The binder covers a patch of loops, strands and one helix on an HP0268 domain-containing protein from Helicobacter, where lysines lie among hydrophobic side chains.

Target sequence: MELKLAKNAHKSKVTTKTTCEDVLKKCTQGINIFYFDKENSHKDMQKACAFFQKAGHSTHLHEVRYGIDEESYIYELHII

The starting antibody Fv, numbered sequentially along each chain: VH: QVQLTESGPGLVAPSQSLSITCTVSGFSLTSYPVHWVRQPPGKGLEWLVVIDTDGNTEYNSALKSRLSISKDNSKSQVFLKMNSLQTDDTAMYYCAREDFGLYWGQGTTLTVSS VL: DIELTQSPATLSVTPGDSVSLSCRASQSVLQMLHWYQQKSHESPRLLIKYASVLESGIPSRFSGSGSGTDFTLSINSVETEDFGMYFCQQDMDFPFTFGGGTKLEIK

Folding the sequences together gives this model.
Amino acid sequence: MELKLAKNAHKSKVTTKTTCEDVLKKCTQGINIFYFDKENSHKDMQKACAFFQKAGHSTHLHEVRYGIDEESYIYELHII
Amino acid sequence: QVQLTESGPGLVAPSQSLSITCTVSGFSLTSYPVHWVRQPPGKGLEWLVVIDTDGNTEYNSALKSRLSISKDNSKSQVFLKMNSLQTDDTAMYYCAREDFGLYWGQGTTLTVSS
Amino acid sequence: DIELTQSPATLSVTPGDSVSLSCRASQSVLQMLHWYQQKSHESPRLLIKYASVLESGIPSRFSGSGSGTDFTLSINSVETEDFGMYFCQQDMDFPFTFGGGTKLEIK
Repeated sequence: MELKLAKNAHKSKVTTKTTCEDVLKKCTQGINIFYFDKENSHKDMQKACAFFQKAGHSTHLHEVRYGIDEESYIYELHII
Repeated sequence: QVQLTESGPGLVAPSQSLSITCTVSGFSLTSYPVHWVRQPPGKGLEWLVVIDTDGNTEYNSALKSRLSISKDNSKSQVFLKMNSLQTDDTAMYYCAREDFGLYWGQGTTLTVSS
Repeated sequence: DIELTQSPATLSVTPGDSVSLSCRASQSVLQMLHWYQQKSHESPRLLIKYASVLESGIPSRFSGSGSGTDFTLSINSVETEDFGMYFCQQDMDFPFTFGGGTKLEIK
């Protein structure tokens, strides 16, 4: 499953793509918090959480707003 | 082994254009974004531009009118062009691979002098 | 633009001392902050990613902490090879920005 990492919540076409498999690899390197672009649908984010849960991880997903724009948000995903 | 190597003209006259090439090895340009960053002598780092895996770009707005970035995935090369060079464009120019932080090339020096 | 302010500008220390370098962001960057070392005439080298994750191959005397706006790079028992410049960098929003640097020098 392909995911888009956050770089600028909503105003740039630039994205960094990753996969659920690569995210698991980053977890073994000690990264346990990830930021994903709002272009990932909520359904896709929940599907990603299910992937990590099947891999034996706890997940905590929520939206984080930044800046002054009420529509500027990204996903924050804790994988433990 | 991941490696980025910048090559450019070294010395350029004011008002001319710069072309710098970043040649990468150990990774694919279809898998990682590449950035350009410059550092004037004895000064800090200034981010210039990124090109992502799909070819989308974002520019430092202060320099956007003079910058362009492109790449050739099959040749593992990223190209930076900068127009209307002035003496304060004198700097070390780096390309960098983004993968949860930046992994830097060796840099190439540009001197803009008459 | 997100400004990163590093302090102090210079740290003069003796090998074996332990030090902390500060980086403060003008607005929250969450944990999207990275630390680099730059020795004289070299390119930057990634030390710490995502505020606290040590890059592979970096000595364990380096550590990072913080989130939001306040970040710290710590060096336990400075070695002679550690002298040089240290920069923080955020990639939460474009343009990517760097701190002005902290010079670590021999006393």

Heavy and light residues belong to the binder, and those they touch belong to the target. All structures and binding effects here are calculated, and only experiments could confirm them. Each mutant is compared with the parent sequence, the best design so far, and replaces it only if superior.

## Both chains at once

Heavy Val50 rests on Val14, heavy Thr53 grazes Lys17, heavy Asp99 forms a salt bridge with Lys26, and light Leu30 touches Tyr35 and Val64. What follows from heavy Val50Leu, Thr53Ala and Asp99Ser with light Leu30Thr?

The predicted effect is strongly negative. No reliable pose emerges, so no single change can be blamed.

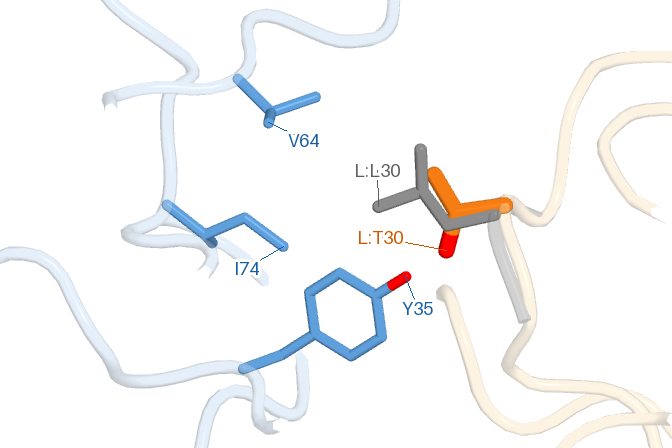
Light Leu30Thr, overlaid on the parent pose near Tyr35, Val64 and Ile74, with the old side chain gray, the new orange and the target blue. These views use one predicted model apiece and draw its polar contacts as dashes; some don't hold up in repeat predictions, and the text doesn't count them.

## A charge at heavy 50

Suppose heavy Val50Asp puts a charge beside Val14, while light Asp93Gln alters a residue that only brushes Asn8. How does the mutant fare?

It is far inferior by the score. Asp50 pairs with Lys7 and Gln93 hydrogen-bonds to His10, but heavy Asp52 loses Val14 and Thr15, and heavy Asn56 its bond to Lys13. A carboxylate probably suits this hydrophobic spot poorly.

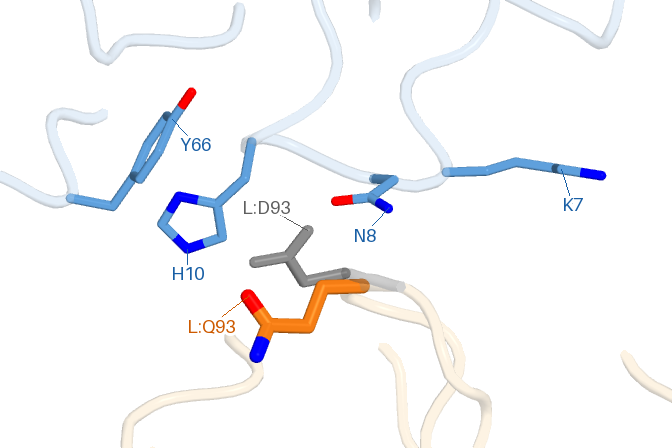
Light Asp93Gln with Lys7, Asn8, His10 and Tyr66.

## Proline in CDR-H2

What if heavy Val50Pro, facing Val14, accompanies heavy Asp54Thr, which removes a salt bridge to Lys17?

The pair is predicted to be tolerated, with no gain. Proline, compact and nonpolar like valine, still touches Val14. Thr54 hardly reaches Lys17, suggesting that this bridge is dispensable.

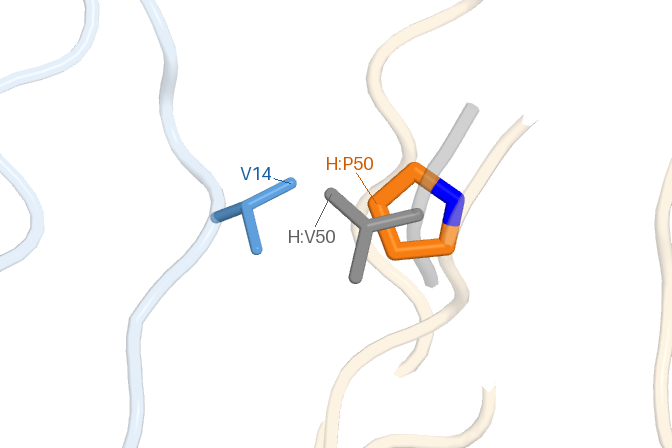
Heavy Val50Pro beside Val14.

## Two heavy aspartates

Heavy Asp52 touches Val14 and hydrogen-bonds to the Thr15 backbone, while heavy Asp99 pairs with Lys26. Can they be exchanged through Asp52Lys and Asp99Ser?

This is predicted to be severely damaging, and the complex cannot be modelled with confidence. Losing two acids and adding a lysine plausibly disfavors a lysine-rich surface.

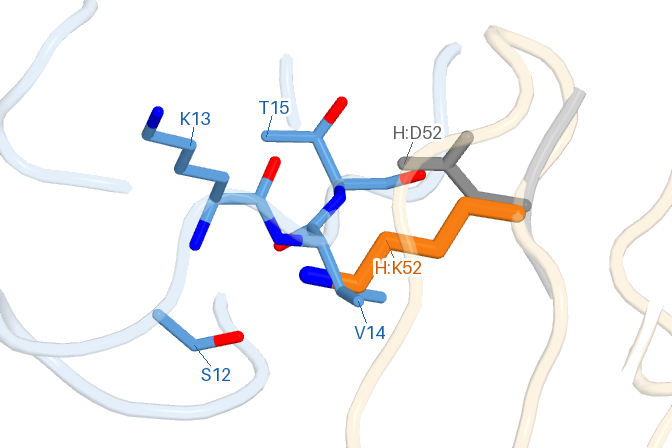
Heavy Asp52Lys, overlaid on the parent pose near Ser12, Lys13, Val14 and Thr15.

## Histidine in CDR-H3

Heavy Phe100 lies against Leu5, Lys26, Ile31 and Phe34, and light Val53 against Gly30 and Ile31. What do the more polar heavy Phe100His and light Val53Thr bring?

By the score, the mutant is much inferior. Thr53 keeps both neighbors, whereas His100 retains only Lys26 and Ile31, and heavy Glu98 loses its hydrogen bond to Thr16. Less hydrophobic cover around Ile31 may be the cost.

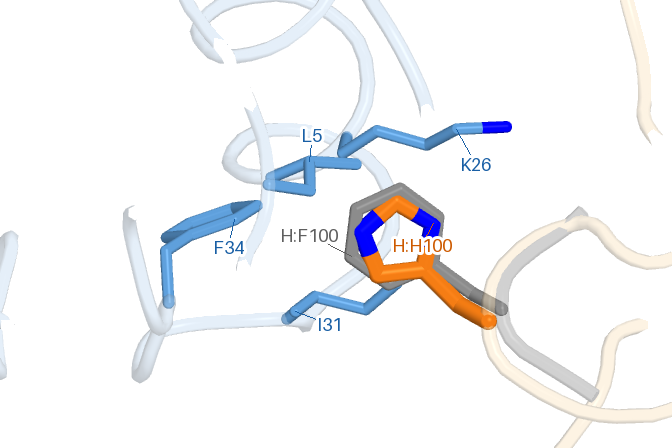
Heavy Phe100His with Leu5, Lys26, Ile31 and Phe34.

## An acid and a glycine

Heavy Thr53 only skims Lys17, while light Phe96 lies along Lys7. What happens with heavy Thr53Asp and light Phe96Gly?

The predicted effect is neutral. Asp53 stays peripheral, Gly96 makes no lasting contact, and heavy Glu98 loses its Thr16 bond. New contacts from light Leu30 to Ile74 and light Gln31 to Tyr35 may compensate.

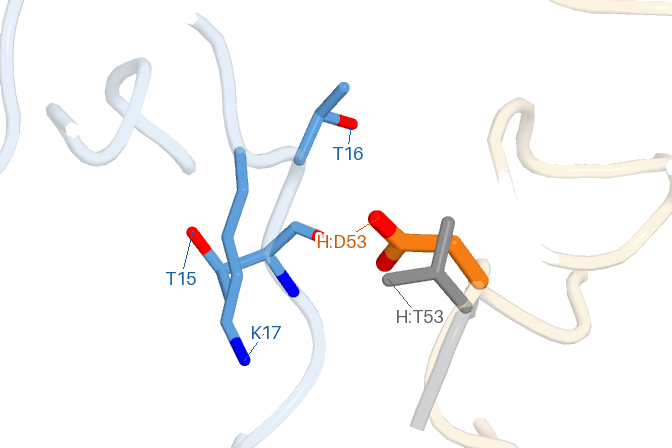
Heavy Thr53Asp near Thr15, Thr16 and Lys17.

## Three rings and a charge

Consider heavy Phe100Tyr, at the Leu5, Lys26, Ile31 and Phe34 cluster, with light Tyr50His, Asp91Gln and Phe94Trp. Light Tyr50 touches Tyr35, Asp91 pairs with Lys7, and Phe94 meets Lys7, Asn8, Ser12 and Val14. What is the net result?

The predicted effect is positive, and all four changes enter the parent sequence. Tyr100 keeps Lys26 and Ile31, Trp94 keeps Val14, and Gln91 has no stable contact. His50 touches Ile31 and hydrogen-bonds to the Ile33 backbone, while light Ser28 and Leu30 reach Tyr66. These new anchors may outweigh the lost contacts, though no change is isolated.

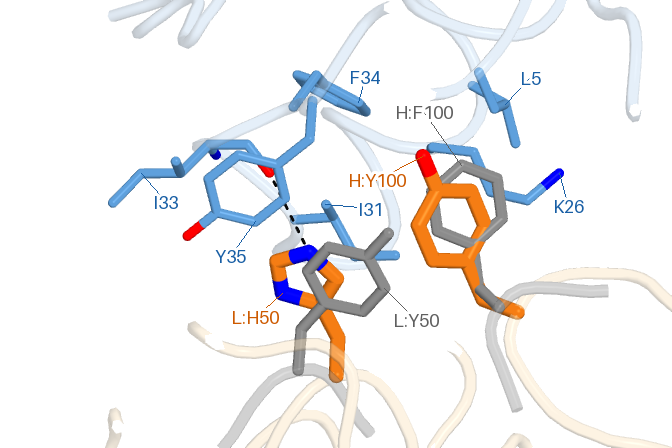
Heavy Phe100Tyr and light Tyr50His with Lys26, Ile31, Ile33 and Tyr35.

## Shorter here, longer there

Heavy Asp54Gly removes the bridge to Lys17, and light Gln31Arg lengthens a residue that scarcely meets Ile33 and Tyr35. Does the balance shift?

Hardly: the mutant is level with the parent sequence by the score. Gly54 loses contact, while Arg31 lies against Ile33 and bonds through its backbone to Tyr35. Either both effects are small or they cancel.

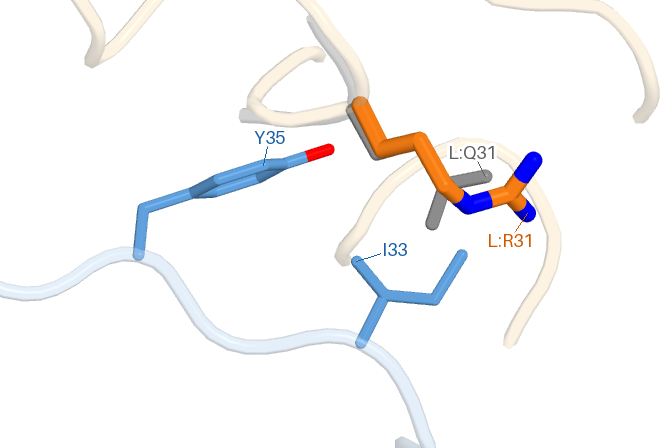
Light Gln31Arg with Ile33 and Tyr35.

## Bulk near Val14 and Thr16

Heavy Val50 touches Val14, and heavy Glu98 hydrogen-bonds to Thr16. Is there room for Val50Ile and Glu98Tyr?

The combination is predicted to be damaging. Ile50 still meets Val14, but Tyr98 only grazes Thr16, and light Ser28 and Leu30 lose Tyr66. The added bulk may shift the binder's seating.

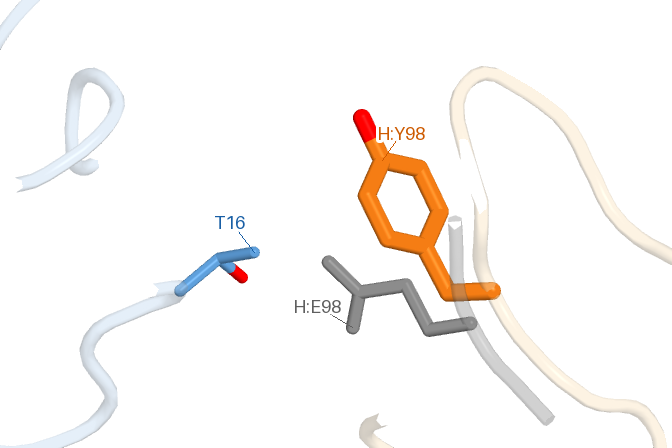
Heavy Glu98Tyr near Thr16.

## Moving an acid

Heavy Glu98Ser shortens the partner of Thr16, and light Leu30Asp places an acid where leucine touches Tyr35 and Tyr66. What should we expect?

A large negative effect is predicted. Neither new residue holds a contact, and light Ser28 and Met32 lose Tyr66 and Tyr35, respectively. Serine is probably too short, and aspartate a poor partner for aromatic rings.

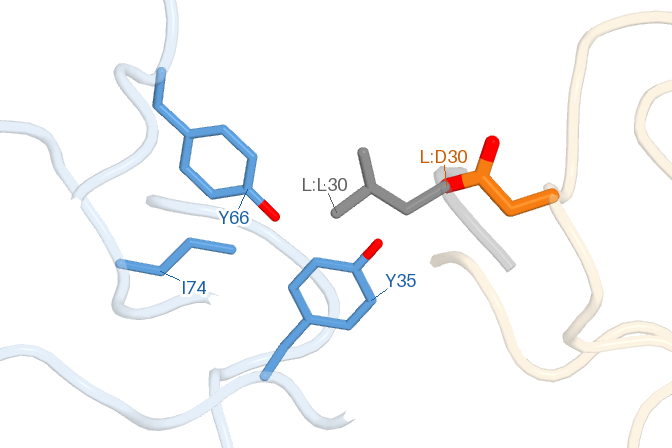
Light Leu30Asp with Tyr35, Tyr66 and Ile74.

## Rearranging CDR-H3

Heavy Glu58 contacts Ser12 and Val14, heavy Asp99 pairs with Lys26 near the like-charged Asp22, heavy Tyr100 touches Lys26 and Ile31, and light Leu30 touches Tyr35 and Tyr66. How do heavy Glu58Gln, Asp99Tyr and Tyr100Gln fare with light Leu30Val?

The mutant is far inferior by the score. Tyr99 gains Leu5 and Thr18, Gln100 moves to Leu5, Phe34 and Tyr35, Gln58 keeps only Ser12, and Val30 only Tyr66. The new contacts apparently cannot repay the lost salt bridge and cover on Ile31.

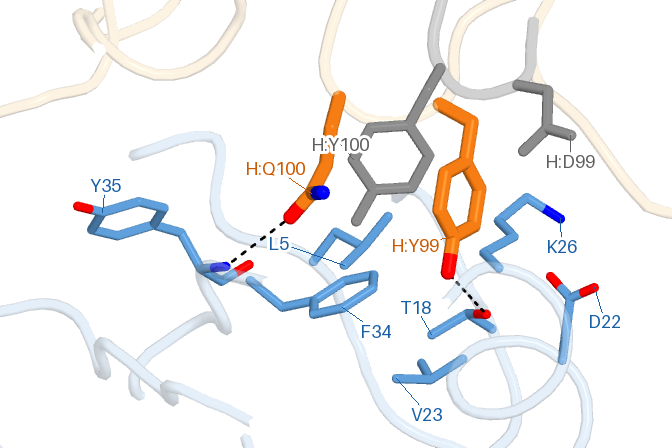
Heavy Asp99Tyr and Tyr100Gln with Leu5, Thr18, Asp22, Lys26, Phe34 and Tyr35.

## A ring at heavy 58

Heavy Glu58 hydrogen-bonds to Ser12 and touches Val14, while light Gln31 brushes Ile33 and Tyr35. What comes of heavy Glu58Tyr with light Gln31Arg?

They are predicted to be advantageous, and both join the parent sequence. Tyr58 lies against Ser12, Arg31 against Tyr35, and light Met92 gains Ala6. Since Arg31 brought no gain alongside Gly54, Tyr58 may matter more, perhaps because a ring is easier to bury than a charge.

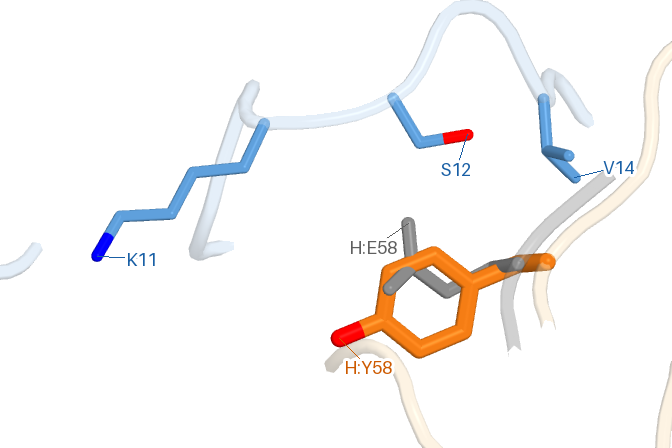
Heavy Glu58Tyr with Lys11, Ser12 and Val14.

## The rings around Ile31

Heavy Tyr100 touches Lys26 and Ile31; light His50 touches Ile31 and Ile33 and bonds to the latter's backbone. What if heavy Tyr100Phe and light His50Tyr restore the starting residues?

The predicted effect is negative. Phe100 regains Leu5 and Phe34, and Tyr50 returns to Tyr35, but the Ile33 bond disappears, as do the contacts of light Ser28 and Leu30 with Tyr66. Tyr100 and His50 seem, as a pair, to seat the light chain better.

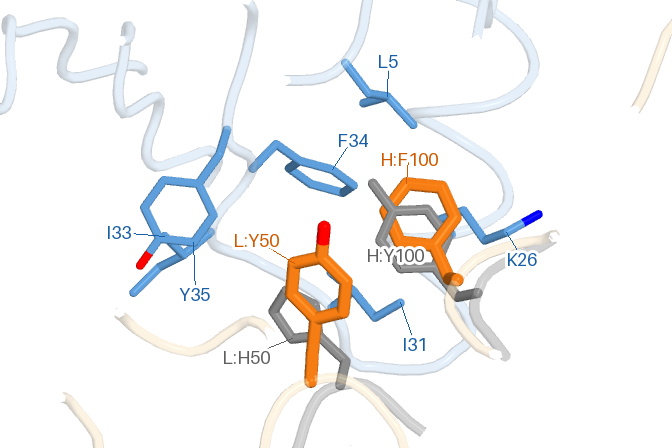
Heavy Tyr100Phe and light His50Tyr with Leu5, Ile31, Ile33, Phe34 and Tyr35.

## Two light-chain loops

Light Leu30 spans Tyr35 and Tyr66, and light Asp93 now hydrogen-bonds to Asn8. Do the modest changes Leu30Val and Asp93Gln matter?

They do, leaving the mutant inferior by the score. Val30 reaches only Tyr35, Gln93 touches Asn8 without the hydrogen bond, and light Ser28 loses Tyr66. Valine appears too short to span both tyrosines.

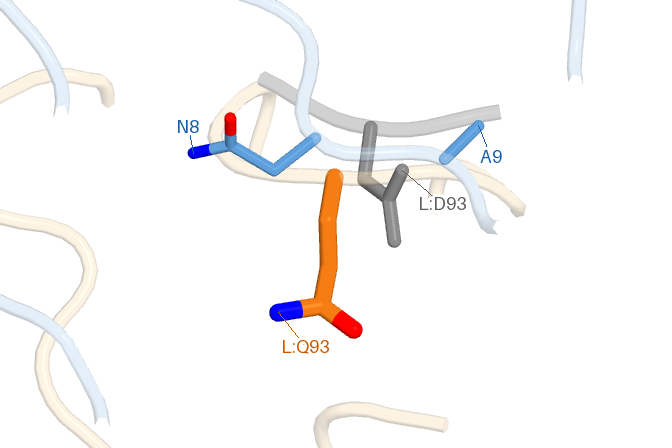
Light Asp93Gln with Asn8 and Ala9.

## Redistributing aromatics

Heavy Tyr58 touches Ser12, heavy Asp99 pairs with Lys26, light Met92 meets Ala6 and Tyr66, and light Trp94 covers Lys7 and Val14. Where do heavy Tyr58Gln and Asp99Tyr with light Met92Tyr and Trp94Glu lead?

The set is predicted to be highly damaging, with no dependable pose. Losing the Lys26 bridge and placing a charge beside Val14 are both plausible causes.

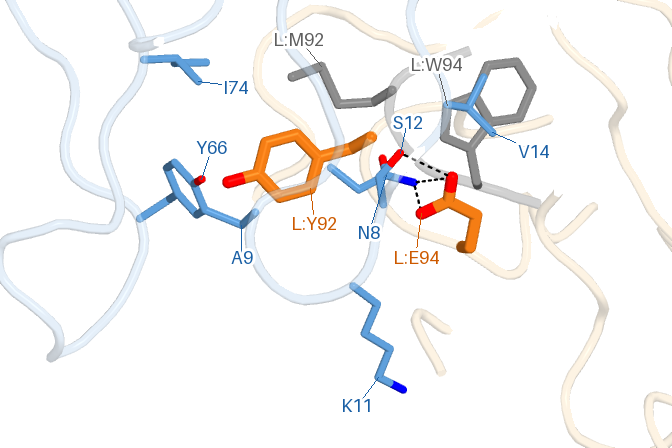
Light Trp94Glu and Met92Tyr with Asn8, Ser12, Val14 and Tyr66.

## Smaller hydrophobic side chains

Heavy Tyr58Leu trims the residue on Ser12, and light Trp94Phe the one on Lys7 and Val14. How does the interface respond?

This mutant is superior by the score and becomes the parent sequence. Leu58 keeps Ser12. Phe94 touches Lys7, Ala9 and Val14, its backbone hydrogen-bonds to Asn8 and His10, and light Asp93 also bonds to His10. Together, the smaller side chains may let CDR-L3 settle closer to this loop.

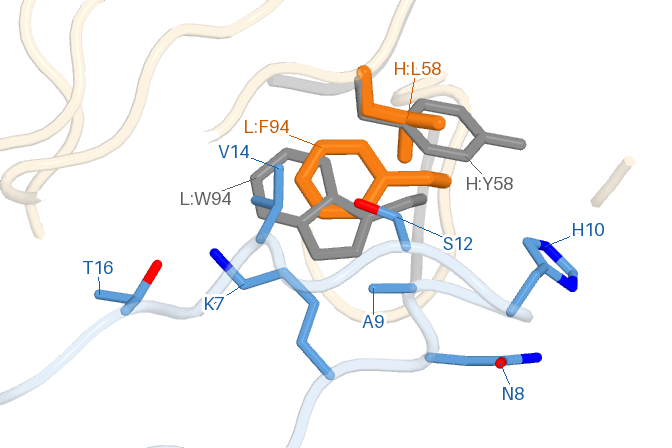
Light Trp94Phe and heavy Tyr58Leu with Lys7, Asn8, Ala9, His10, Ser12 and Val14.

## Tryptophan at heavy 99

Heavy Leu58 touches Ser12, and heavy Asp99 sits between its partner Lys26 and the like-charged Asp22. What do Leu58Tyr and Asp99Trp do?

Their predicted effect is sharply negative, and no trustworthy pose is found. Tyr58 served well earlier, albeit with light Trp94, so suspicion falls on replacing the salt bridge with a bulky ring.

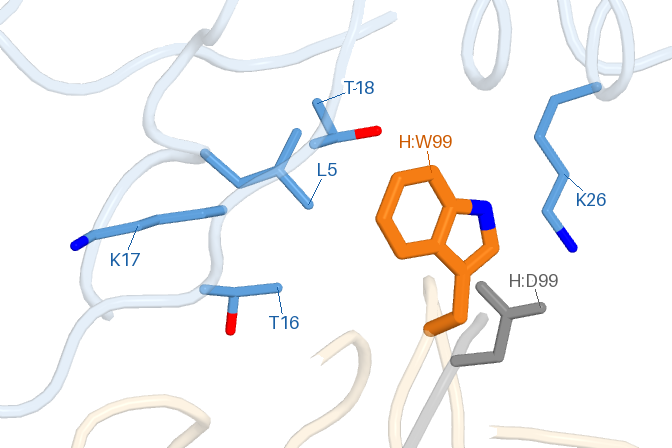
Heavy Asp99Trp with Leu5, Thr16, Thr18 and Lys26.

## What the surface asks for

The best design carries heavy Glu58Leu and Phe100Tyr with light Gln31Arg, Tyr50His and Asp91Gln. It is predicted to be far superior to the start, with a confidently modelled interface.

Final sequence: VH: QVQLTESGPGLVAPSQSLSITCTVSGFSLTSYPVHWVRQPPGKGLEWLVVIDTDGNTLYNSALKSRLSISKDNSKSQVFLKMNSLQTDDTAMYYCAREDYGLYWGQGTTLTVSS VL: DIELTQSPATLSVTPGDSVSLSCRASQSVLRMLHWYQQKSHESPRLLIKHASVLESGIPSRFSGSGSGTDFTLSINSVETEDFGMYFCQQQMDFPFTFGGGTKLEIK

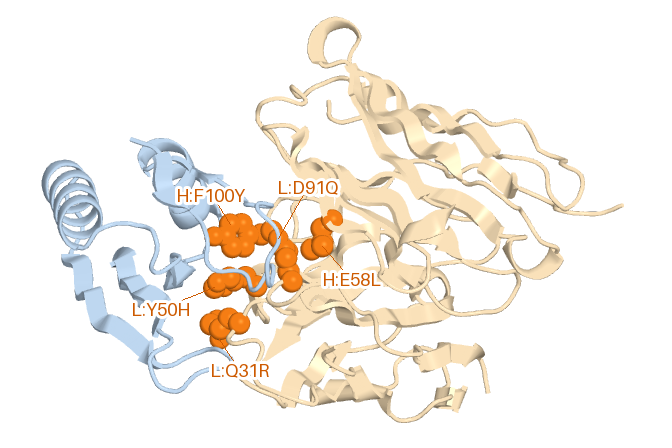
The final complex, with the target pale blue, the binder pale orange and the side chains that differ from the start as orange spheres.

Most mutants mix several changes, so these preferences are inferred. On the heavy chain, the predictions favor Asp99 opposite Lys26, since every mutant replacing it fares far worse. They also favor Glu98 reaching Lys7 and Thr16, Asp52 at the Thr15 backbone, a compact nonpolar residue at 50 against Val14, and leucine at 58 over Ser12. The Asp54 bridge to Lys17 looks optional.

Around Ile31 and Ile33, they favor heavy Tyr100 together with light His50. Elsewhere on the light chain, they favor Leu30 spanning Tyr35 and Tyr66, supported by Ser28 and Arg31, and Asp93 with Phe94 along the loop from Lys7 to His10.

The predictions argue against a charge at heavy 50 or light 94, a shorter residue at light 30, histidine or glutamine at heavy 100, and giving up the acids at heavy 98 and 99, even for extra contacts.